# Designing a nanobody against a DUF86 protein

The target was a bacterial DUF86 domain-containing protein.

Target sequence: MSPEVVKKKLESITNYLNDLLPYKKITFDEFMQKHYEIERILELLVTTASDIVFHMISDKGEPSPASYKAAFLRAGELKIISKKLSESLALSAGLRNILVHEYEELDYKIVHKSIPSAIKDFTAFIKKLS

Starting nanobody, numbered sequentially along the chain: QWQLVESGGGLVQAGGSLRLSCTASGFLSDFDRAGWYRQTAGNEREWVALILKSGSTLYADSVKGRFTISRDNAKNTVYLQMNSLKPEDTAVYYCTASRRTPSGIRERYWGQGTPVTVSS

Predicted complex (target, then binder):
């Protein structure tokens, strides 16, 4: 992955965050009105950030992590991002697993409640890597 | 080609009941989410109810206790039983269903809508 592709992916994350920002404080019923759009934005945030992290781990000559969770944790160990941020983003890998599987009622509530922390964590991610 | 067709809308007096049906042209069991939204003129669509593949249901606060969503996979049909109807329930009701393809894309389908008018 070239430096130009990494820059383009960081710009995409910025755009996804701008699309997500209006939903920071919505009610559950308002979330259900927009949940398809919000779910897509959250999935794109996690997958795009993990792609960058996999690339940066590989650029350091390190073995490829086996999961998104392992990738974010390894990025903290390698000081690509702070340890605190790596732990928070590792939790977002659990969110991605929810987003790609069949939902139960509780999963809608989990995704709704994740919006503020997703905005915070991916904003910090861009800031650290740009 | 996947299609959803609503029926059962109409004119009803306040306090009355209607049952909406939404029939899928393919196997409804392929969809992990199905539900109903409604729309009044000049407003965004409002979520009403959702039924999951597991049979779990969710309802908007404004309809809890009055509306019941159900599905019959053998008939490829989702139902919305609407009881104790109020003039505020007047809207075009849209059926929706979605599935995640093996490639990870979420395909979302909408019906064309069935109008419901609740008179006082």
């Amino acid at each position: 992955m070239s430096p130009e592709v990494v820059k383009k992916k960081l710009e995409s994350i910025t755009n996804y965050l701008n699309d997500l920002l209006p939903y920071k404080k919505i009610t559950f019923d308002e979330f259900m009105q927009k949940h398809y759009e919000i779910e897509r934005i959250l999935e794109l945030l996690v997958t795009t950030a993990s792609d960058i992290v996999f690339h940066m781990i590989s650029d350091k000559g390190e073995p490829s992590p086996a999961s998104y969770k392992a990738a974010f944790l390894r990025a903290g160990e390698l000081k690509i991002i702070s340890k605190k941020l790596s732990e928070s983003l590792a939790l977002s890998a659990g969110l991605r697993n929810i987003l790609v599987h069949e939902y139960e009622e509780l999963d809608y509530k989990i995704v709704h409640k994740s919006i503020p922390s997703a905005i915070k964590d991916f904003t910090a991610f861009i800031k650290k890597l740009s | 080609q996947w299609q959803l067709v609503e029926s059962g809308g109409g004119l009803v007096q306040a306090g009355g009941s209607l049952r909406l049906s939404c029939t899928a042209s393919g196997f409804l069991s392929d969809f992990d989410r199905a539900g109903w939204y409604r729309q009044t003129a000049g407003n965004e669509r409002e979520w009403v109810a959702l039924i999951l593949k597991s049979g779990s249901t969710l309802y908007a606060d404004s309809v809890k206790g009055r509306f019941t969503i159900s599905r019959d996979n053998a008939k490829n049909t989702v139902y919305l039983q609407m009881n104790s109807l109020k003039p505020e329930d007047t809207a075009v009701y849209y059926c929706t269903a979605s599935r995640r393809t093996p490639s990870g894309i979420r395909e979302r389908y909408w019906g064309q809508g069935t109008p419901v008018t609740v008179s006082s």

Every structure and binding effect described here was computed, not measured.

1. When the binder underwent D30R+D32N+A34L, its complex with the target was predicted to form far less readily. Of these CDR1 residues, only Asp32 had made steady contact, resting against the target's Glu102. The mutant could not be placed on the target reliably, so there were no new contacts to explain the loss. The starting design remained the parent sequence.

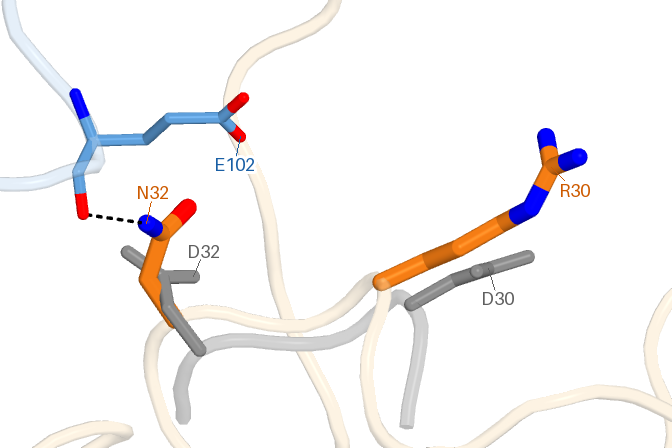
D32N and D30R beside the target's Glu102, with old side chains in gray, new ones in orange and target residues in blue. Only one of the repeated predictions is pictured each time, with dashes for its possible hydrogen bonds; the text follows the consensus of the predictions, so the two can differ.

2. Compared with the parent sequence, the binder carrying L58Y+I105P+R106Y showed a gain in predicted affinity. In CDR2, Leu58 had lain against the target's Phe28 and Glu105, whereas Tyr58 met Phe28, Met32 and Tyr108 and hydrogen-bonded to the Tyr108 backbone. In CDR3, Tyr106 kept the arginine's contact with the target's Tyr36 and added a hydrogen bond to Glu39, while position 105 made no lasting contact. Each tyrosine plausibly helped by pairing a broad ring with a hydrogen-bonding hydroxyl, though their effects were not separated. All three substitutions were carried forward.

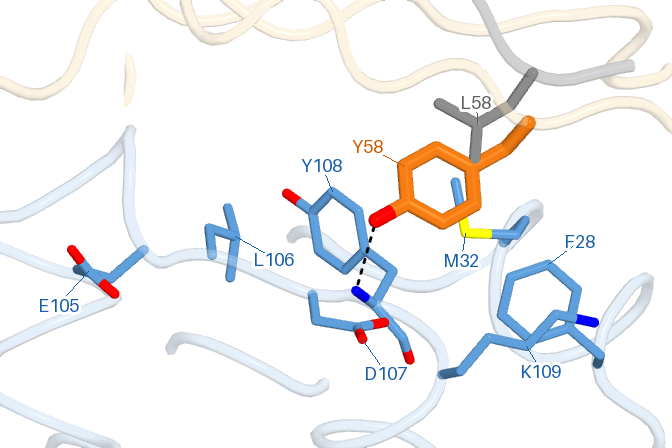
L58Y among target residues including Phe28, Met32, Glu105 and Tyr108.

3. Following D30R+D32N+Y58L, modelled binding was greatly reduced. Arg30 found no stable partner, and Asn32 only grazed the target's Glu102, where Asp32 had leaned on Tyr103. Leu58 still touched the target's Tyr108 but gave up Phe28, Met32 and the backbone hydrogen bond. The binder's Arg45 and Trp47 also lost backbone hydrogen bonds to the target's Gln33, suggesting that the disturbance reached the framework. The parent sequence was kept.

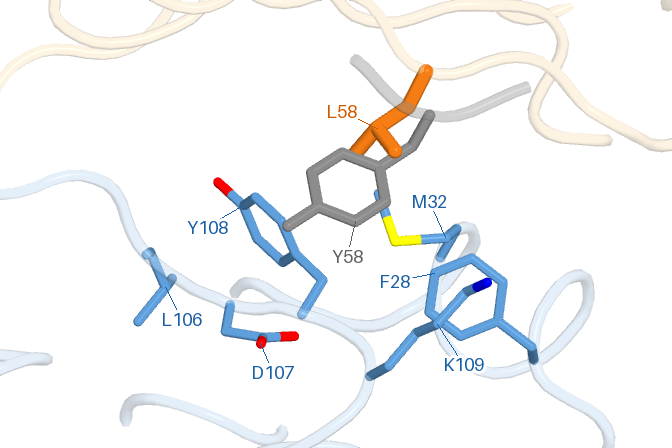
Y58L with the target's Phe28, Met32 and Tyr108.

4. With D32K+K53R+S98G, predicted binding improved. Lys32 traded the aspartate's packing against the target's Tyr103 for contact with Glu102 and hydrogen bonds to the backbone of Glu102 and Tyr103. In CDR2, Arg53 brushed the target's Glu102, where Lys53 had lacked a steady partner in the parent sequence. In CDR3, Gly98 lost the serine's packing against the target's Tyr36 but hydrogen-bonded to it through the backbone. Replacing a negative charge beside an acidic target loop may have helped, although no substitution was isolated. This mutant became the parent sequence.

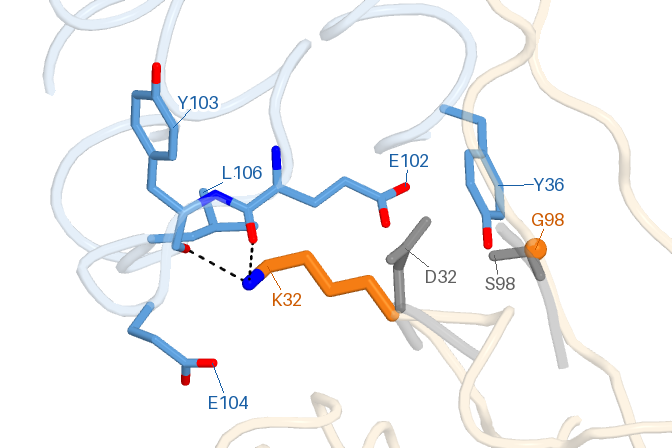
D32K and S98G with the target's Tyr36, Glu102, Tyr103 and Glu104.

5. R99W left the computed interaction essentially undisturbed. Arg99 in CDR3 had only skimmed the target's Glu102, and the tryptophan made no consistent contact. The binder's Lys32 and Arg100 lost hydrogen bonds to the target loop around Glu102, while its Pro105 settled against the target's Arg40. Either these shifts offset each other or those bonds mattered little. The substitution was not adopted.

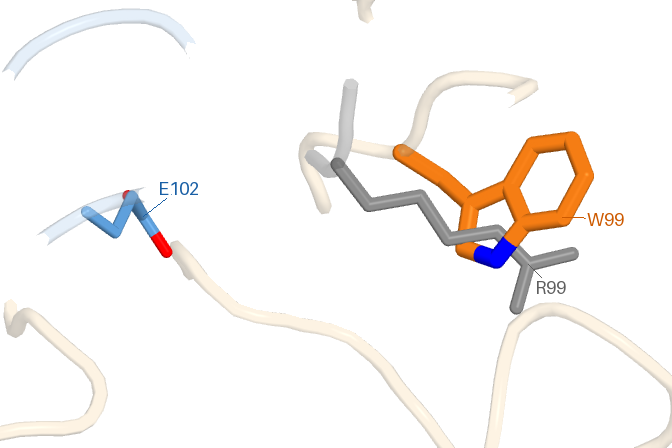
R99W near the target's Glu102.

6. Once the binder took on R99N+R100I+R108W, the complex was expected to form less readily. Within CDR3, Asn99 had no steady partner, and Ile100 kept contact with the target's Val100 but lost the arginine's salt bridge to Glu43 and backbone hydrogen bond to Glu102. Trp108 held on to the target's Tyr36, adding contact with His35 and a hydrogen bond to Glu39. Those additions may have been too little to repay the lost charge pair and Lys32's lost hold on the target loop. The parent sequence stood.

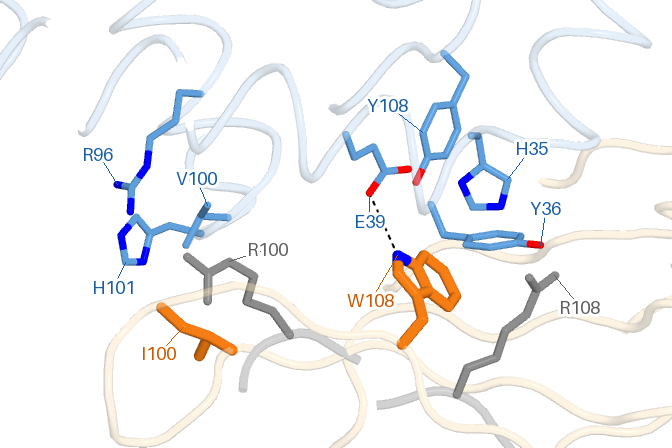
R100I and R108W with target residues including His35, Tyr36, Glu39 and Val100.

7. Relative to the parent sequence, the Y58T mutant showed a large loss of predicted affinity. Tyr58 had rested against the target's Phe28 and Tyr108 and bonded to the latter's backbone, and with threonine no dependable binding arrangement emerged. Threonine also has a hydroxyl, but on a much shorter side chain, so this single substitution suggested that the ring's reach and surface mattered. Tyr58 stayed.

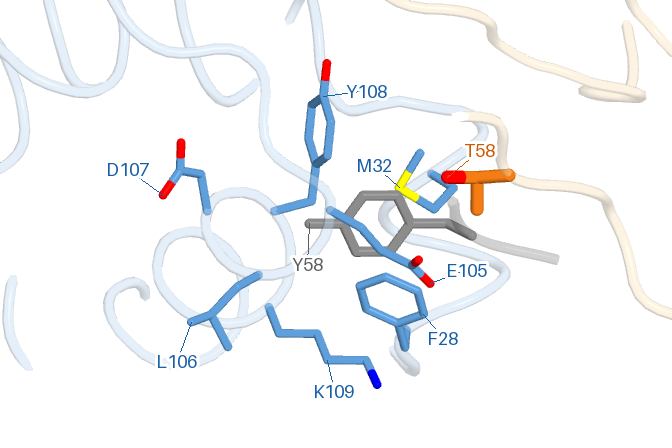
Y58T beside the target's Phe28, Met32 and Tyr108.

8. After T101S, computed binding was essentially unaltered. Neither threonine nor serine at this CDR3 position made steady contact with the target, so removing a methyl group presumably changed little at the interface. The parent sequence kept its threonine.

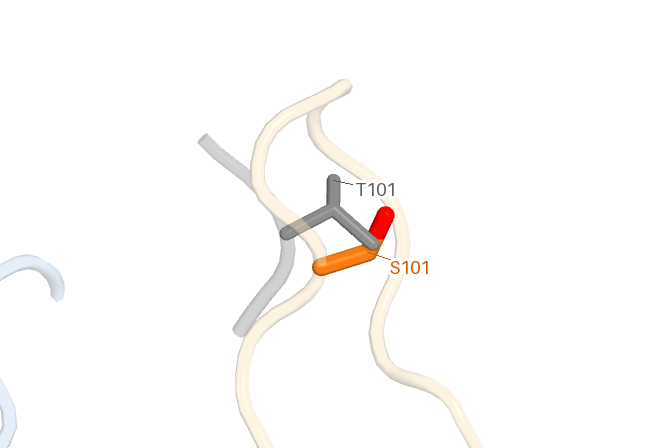
T101S, with no target residue near enough to be drawn.

9. In the case of K32N+L52K+Y58L, predicted binding suffered badly. Asn32 exchanged the lysine's bonds to the target backbone for contact with Tyr103 and a hydrogen bond to Glu104. In CDR2, Leu52 had touched the target's Leu106, whereas Lys52 bonded to that residue's backbone and lay against Tyr108. Leu58 again lacked the tyrosine's hydrogen bond and its contact with the target's Phe28. That loss may have outweighed the new polar contacts, but the effects could not be disentangled, and none of the substitutions was kept.

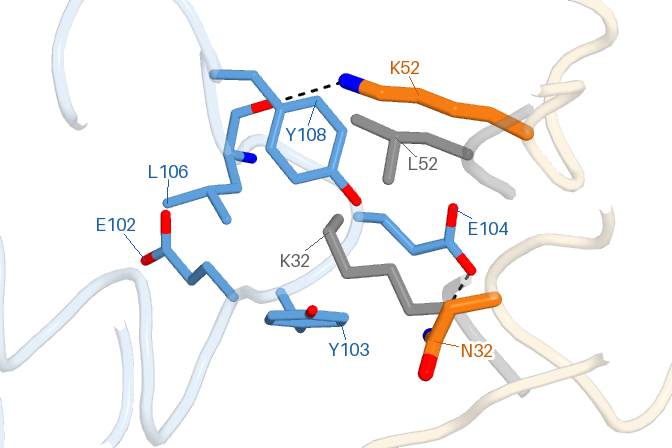
K32N and L52K with the target's Tyr103, Glu104, Leu106 and Tyr108.

10. Owing to Y58L+G98S+Y106R, the modelled interaction was severely undermined. Each substitution restored a starting residue. Ser98 regained its packing against the target's Tyr36, and Arg106 replaced the tyrosine's hydrogen bond with salt bridges to the target's Glu39 and Glu102 and a bond to the Leu99 backbone. However, Leu58 retained only its packing against the target's Tyr108, and the framework's hydrogen bonds to the target's Gln33 disappeared. New salt bridges apparently could not compensate, and the parent sequence was retained.

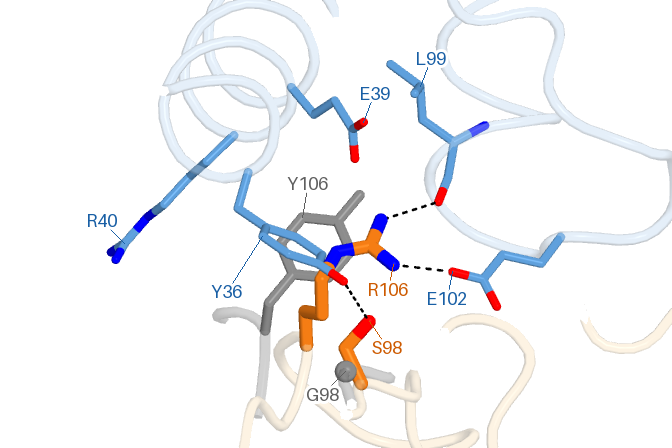
Y106R and G98S with the target's Tyr36, Glu39, Leu99 and Glu102.

11. When the binder received K32L+R53Y+Y106T, the complex was predicted to assemble less readily. Leu32, whose side chain cannot hydrogen-bond as the lysine's had, merely brushed the target's Tyr103, and Tyr53 lost the arginine's light touch on Glu102. Thr106 still met the target's Tyr36 but no longer reached Glu39. Losing polar contacts in both CDR1 and CDR3 was a likely cause, and the mutant was set aside.

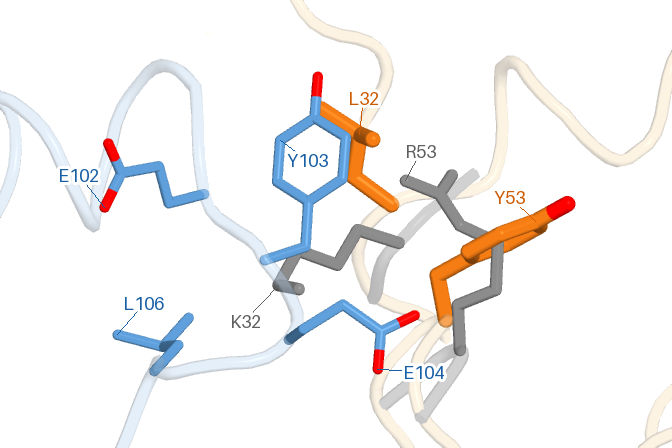
K32L and R53Y near the target's Glu102, Tyr103, Glu104 and Leu106.

12. Against the parent sequence, the binder with R33W+G104D+R108N showed a loss of computed affinity. Arg33 in CDR1 had formed salt bridges with the target's Glu39 and Glu102 and a hydrogen bond with Tyr108, while Trp33 offered only packing against His35 and Tyr36. In CDR3, Asp104 lost the glycine's faint contact with the target's Arg40 and Glu43, and Asn108 stayed against Tyr36. Removing two positive charges and adding a negative one probably suited this acidic surface poorly. The parent sequence went on unchanged.

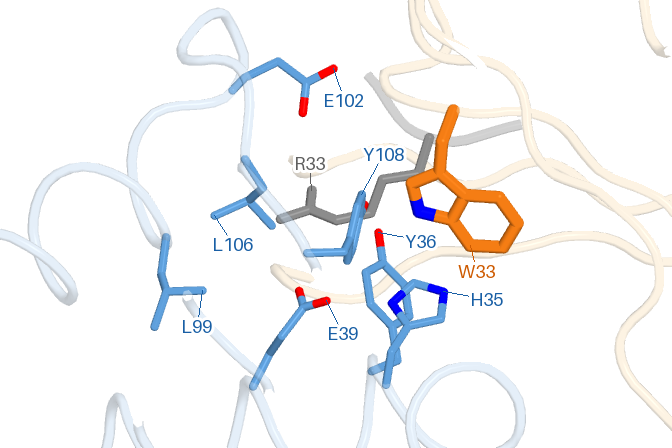
R33W among the target's His35, Tyr36, Glu39, Glu102 and Tyr108.

13. Following Y58L+P105R+E107Q, predicted binding fell sharply. In CDR3, Pro105 had only grazed the target's Arg40, Glu107 had no steady partner, and neither replacement engaged the target. Leu58 once more gave up the target's Phe28 and the bond to the Tyr108 backbone. That made position 58 the likeliest cause, although the binder's Lys32 and Arg33 also lost bonds to the target's Glu102. Nothing was carried forward.

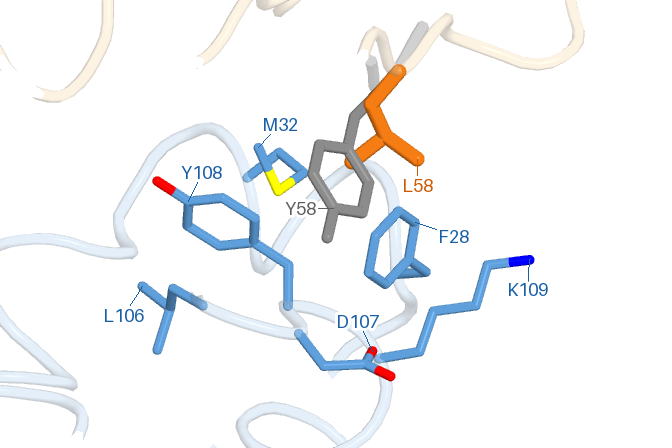
Y58L with the target's Phe28, Met32 and the stretch from Leu106 to Lys109.

14. As for Y58A, modelled binding suffered heavily. Alanine removed both the ring that had lain against the target's Phe28 and Tyr108 and the hydroxyl available for hydrogen bonding. As with threonine, the binder had no reliable placement on the target, which supported the reading of Tyr58 as an anchor. The parent sequence was kept.

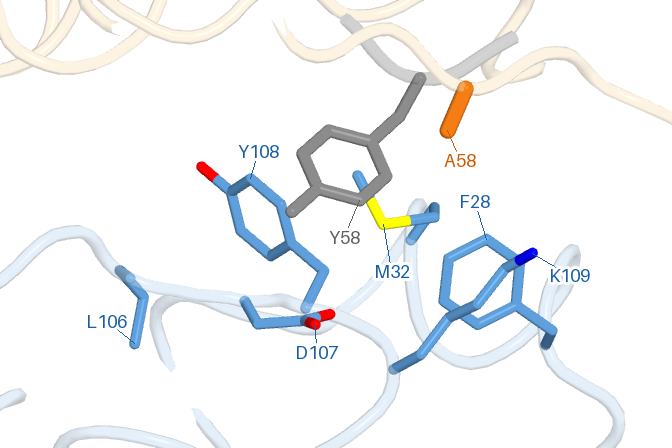
Y58A next to the target's Phe28, Met32 and Tyr108.

15. Through K32Y, the predicted interaction was reinforced. Tyr32 kept the lysine's contact with the target's Glu102 and its hydrogen bond to the Tyr103 backbone, gave up the bond to the Glu102 backbone, and gained packing against Leu106. The binder's Ser54 also came to rest against the target's Glu104. A positive charge was therefore not required here, and the ring probably added nonpolar contact while its hydroxyl could still reach the loop backbone. This mutant became the parent sequence.

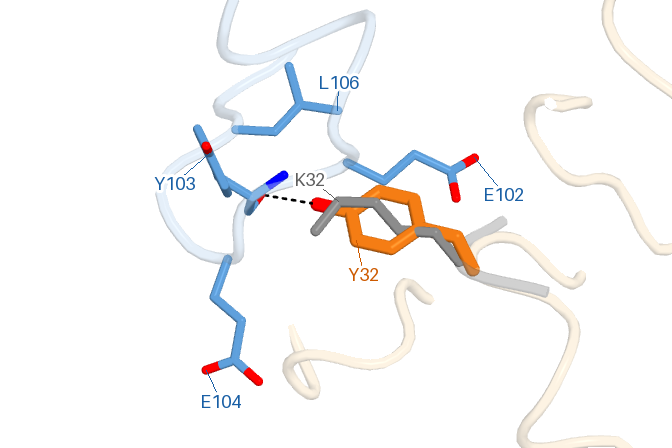
K32Y with the target's Glu102, Tyr103, Glu104 and Leu106.

16. When the binder underwent Y58R+P105L+Y106R, the complex was expected to form far less readily. The substitutions removed Tyr58 from the target's Phe28 and Tyr108, Tyr106 from the target's Tyr36 and Glu39, and Pro105 from the edge of Arg40. The resulting complex was too uncertain for its contacts to be read, though the outcome matched that of every other mutant that replaced Tyr58. The parent sequence was retained.

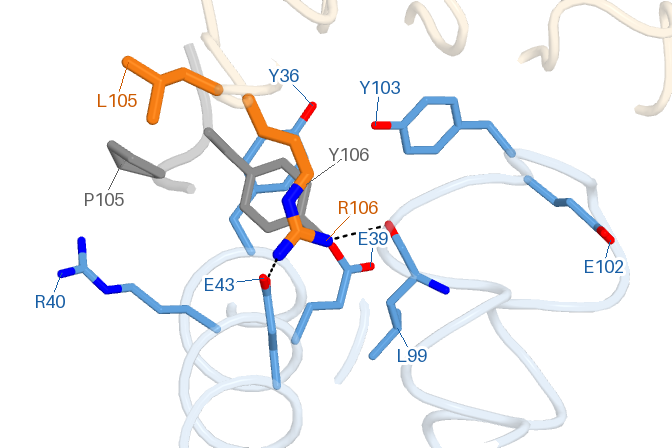
Y106R and P105L with target residues including Tyr36, Glu39, Arg40 and Glu43.

The best design overall was mutant 15, which differed from the start by D32Y+K53R+L58Y+S98G+I105P+R106Y. It was predicted to bind far better than the starting nanobody, with a confidently modelled interface.

Final sequence: QWQLVESGGGLVQAGGSLRLSCTASGFLSDFYRAGWYRQTAGNEREWVALILRSGSTYYADSVKGRFTISRDNAKNTVYLQMNSLKPEDTAVYYCTAGRRTPSGPYERYWGQGTPVTVSS

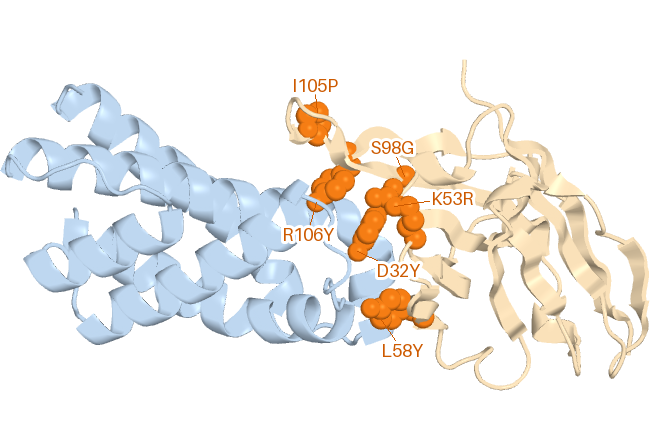
The whole final complex, with the target in pale blue, the binder in pale orange and side chains that differ from the start as orange spheres.

Above all, the predictions favored tyrosine at binder position 58, where it lay against the target's Phe28 and Tyr108 and hydrogen-bonded to the backbone. They also preferred tyrosine to lysine at position 32, facing the target loop from Glu102 to Leu106. Tyrosine at binder position 106 made a similar mix of packing and hydrogen bonding with the target's Tyr36 and Glu39, but like Arg53, Gly98 and Pro105, it was never tested alone.

Around those rings, the favored design kept arginines at positions 33, 100 and 108, paired with the target's Glu39 and Glu102, Glu43, and Glu37, respectively. Its framework residues Tyr37, Arg45 and Trp47, together with Leu50 in CDR2, held the target's helical surface around Met32 and Gln33, though none was varied. Single substitutions at binder positions 99 and 101 made little predicted difference.

The clearest thing to avoid was replacing Tyr58: threonine and alanine alone, and leucine and arginine in combinations, all came with large predicted losses. Mutants that stripped out the salt-bridging arginines also fared worse, although each carried several substitutions. Overall, the predictions favored aromatic side chains that could both pack and hydrogen-bond, supported by positive charges within reach of the target's glutamates.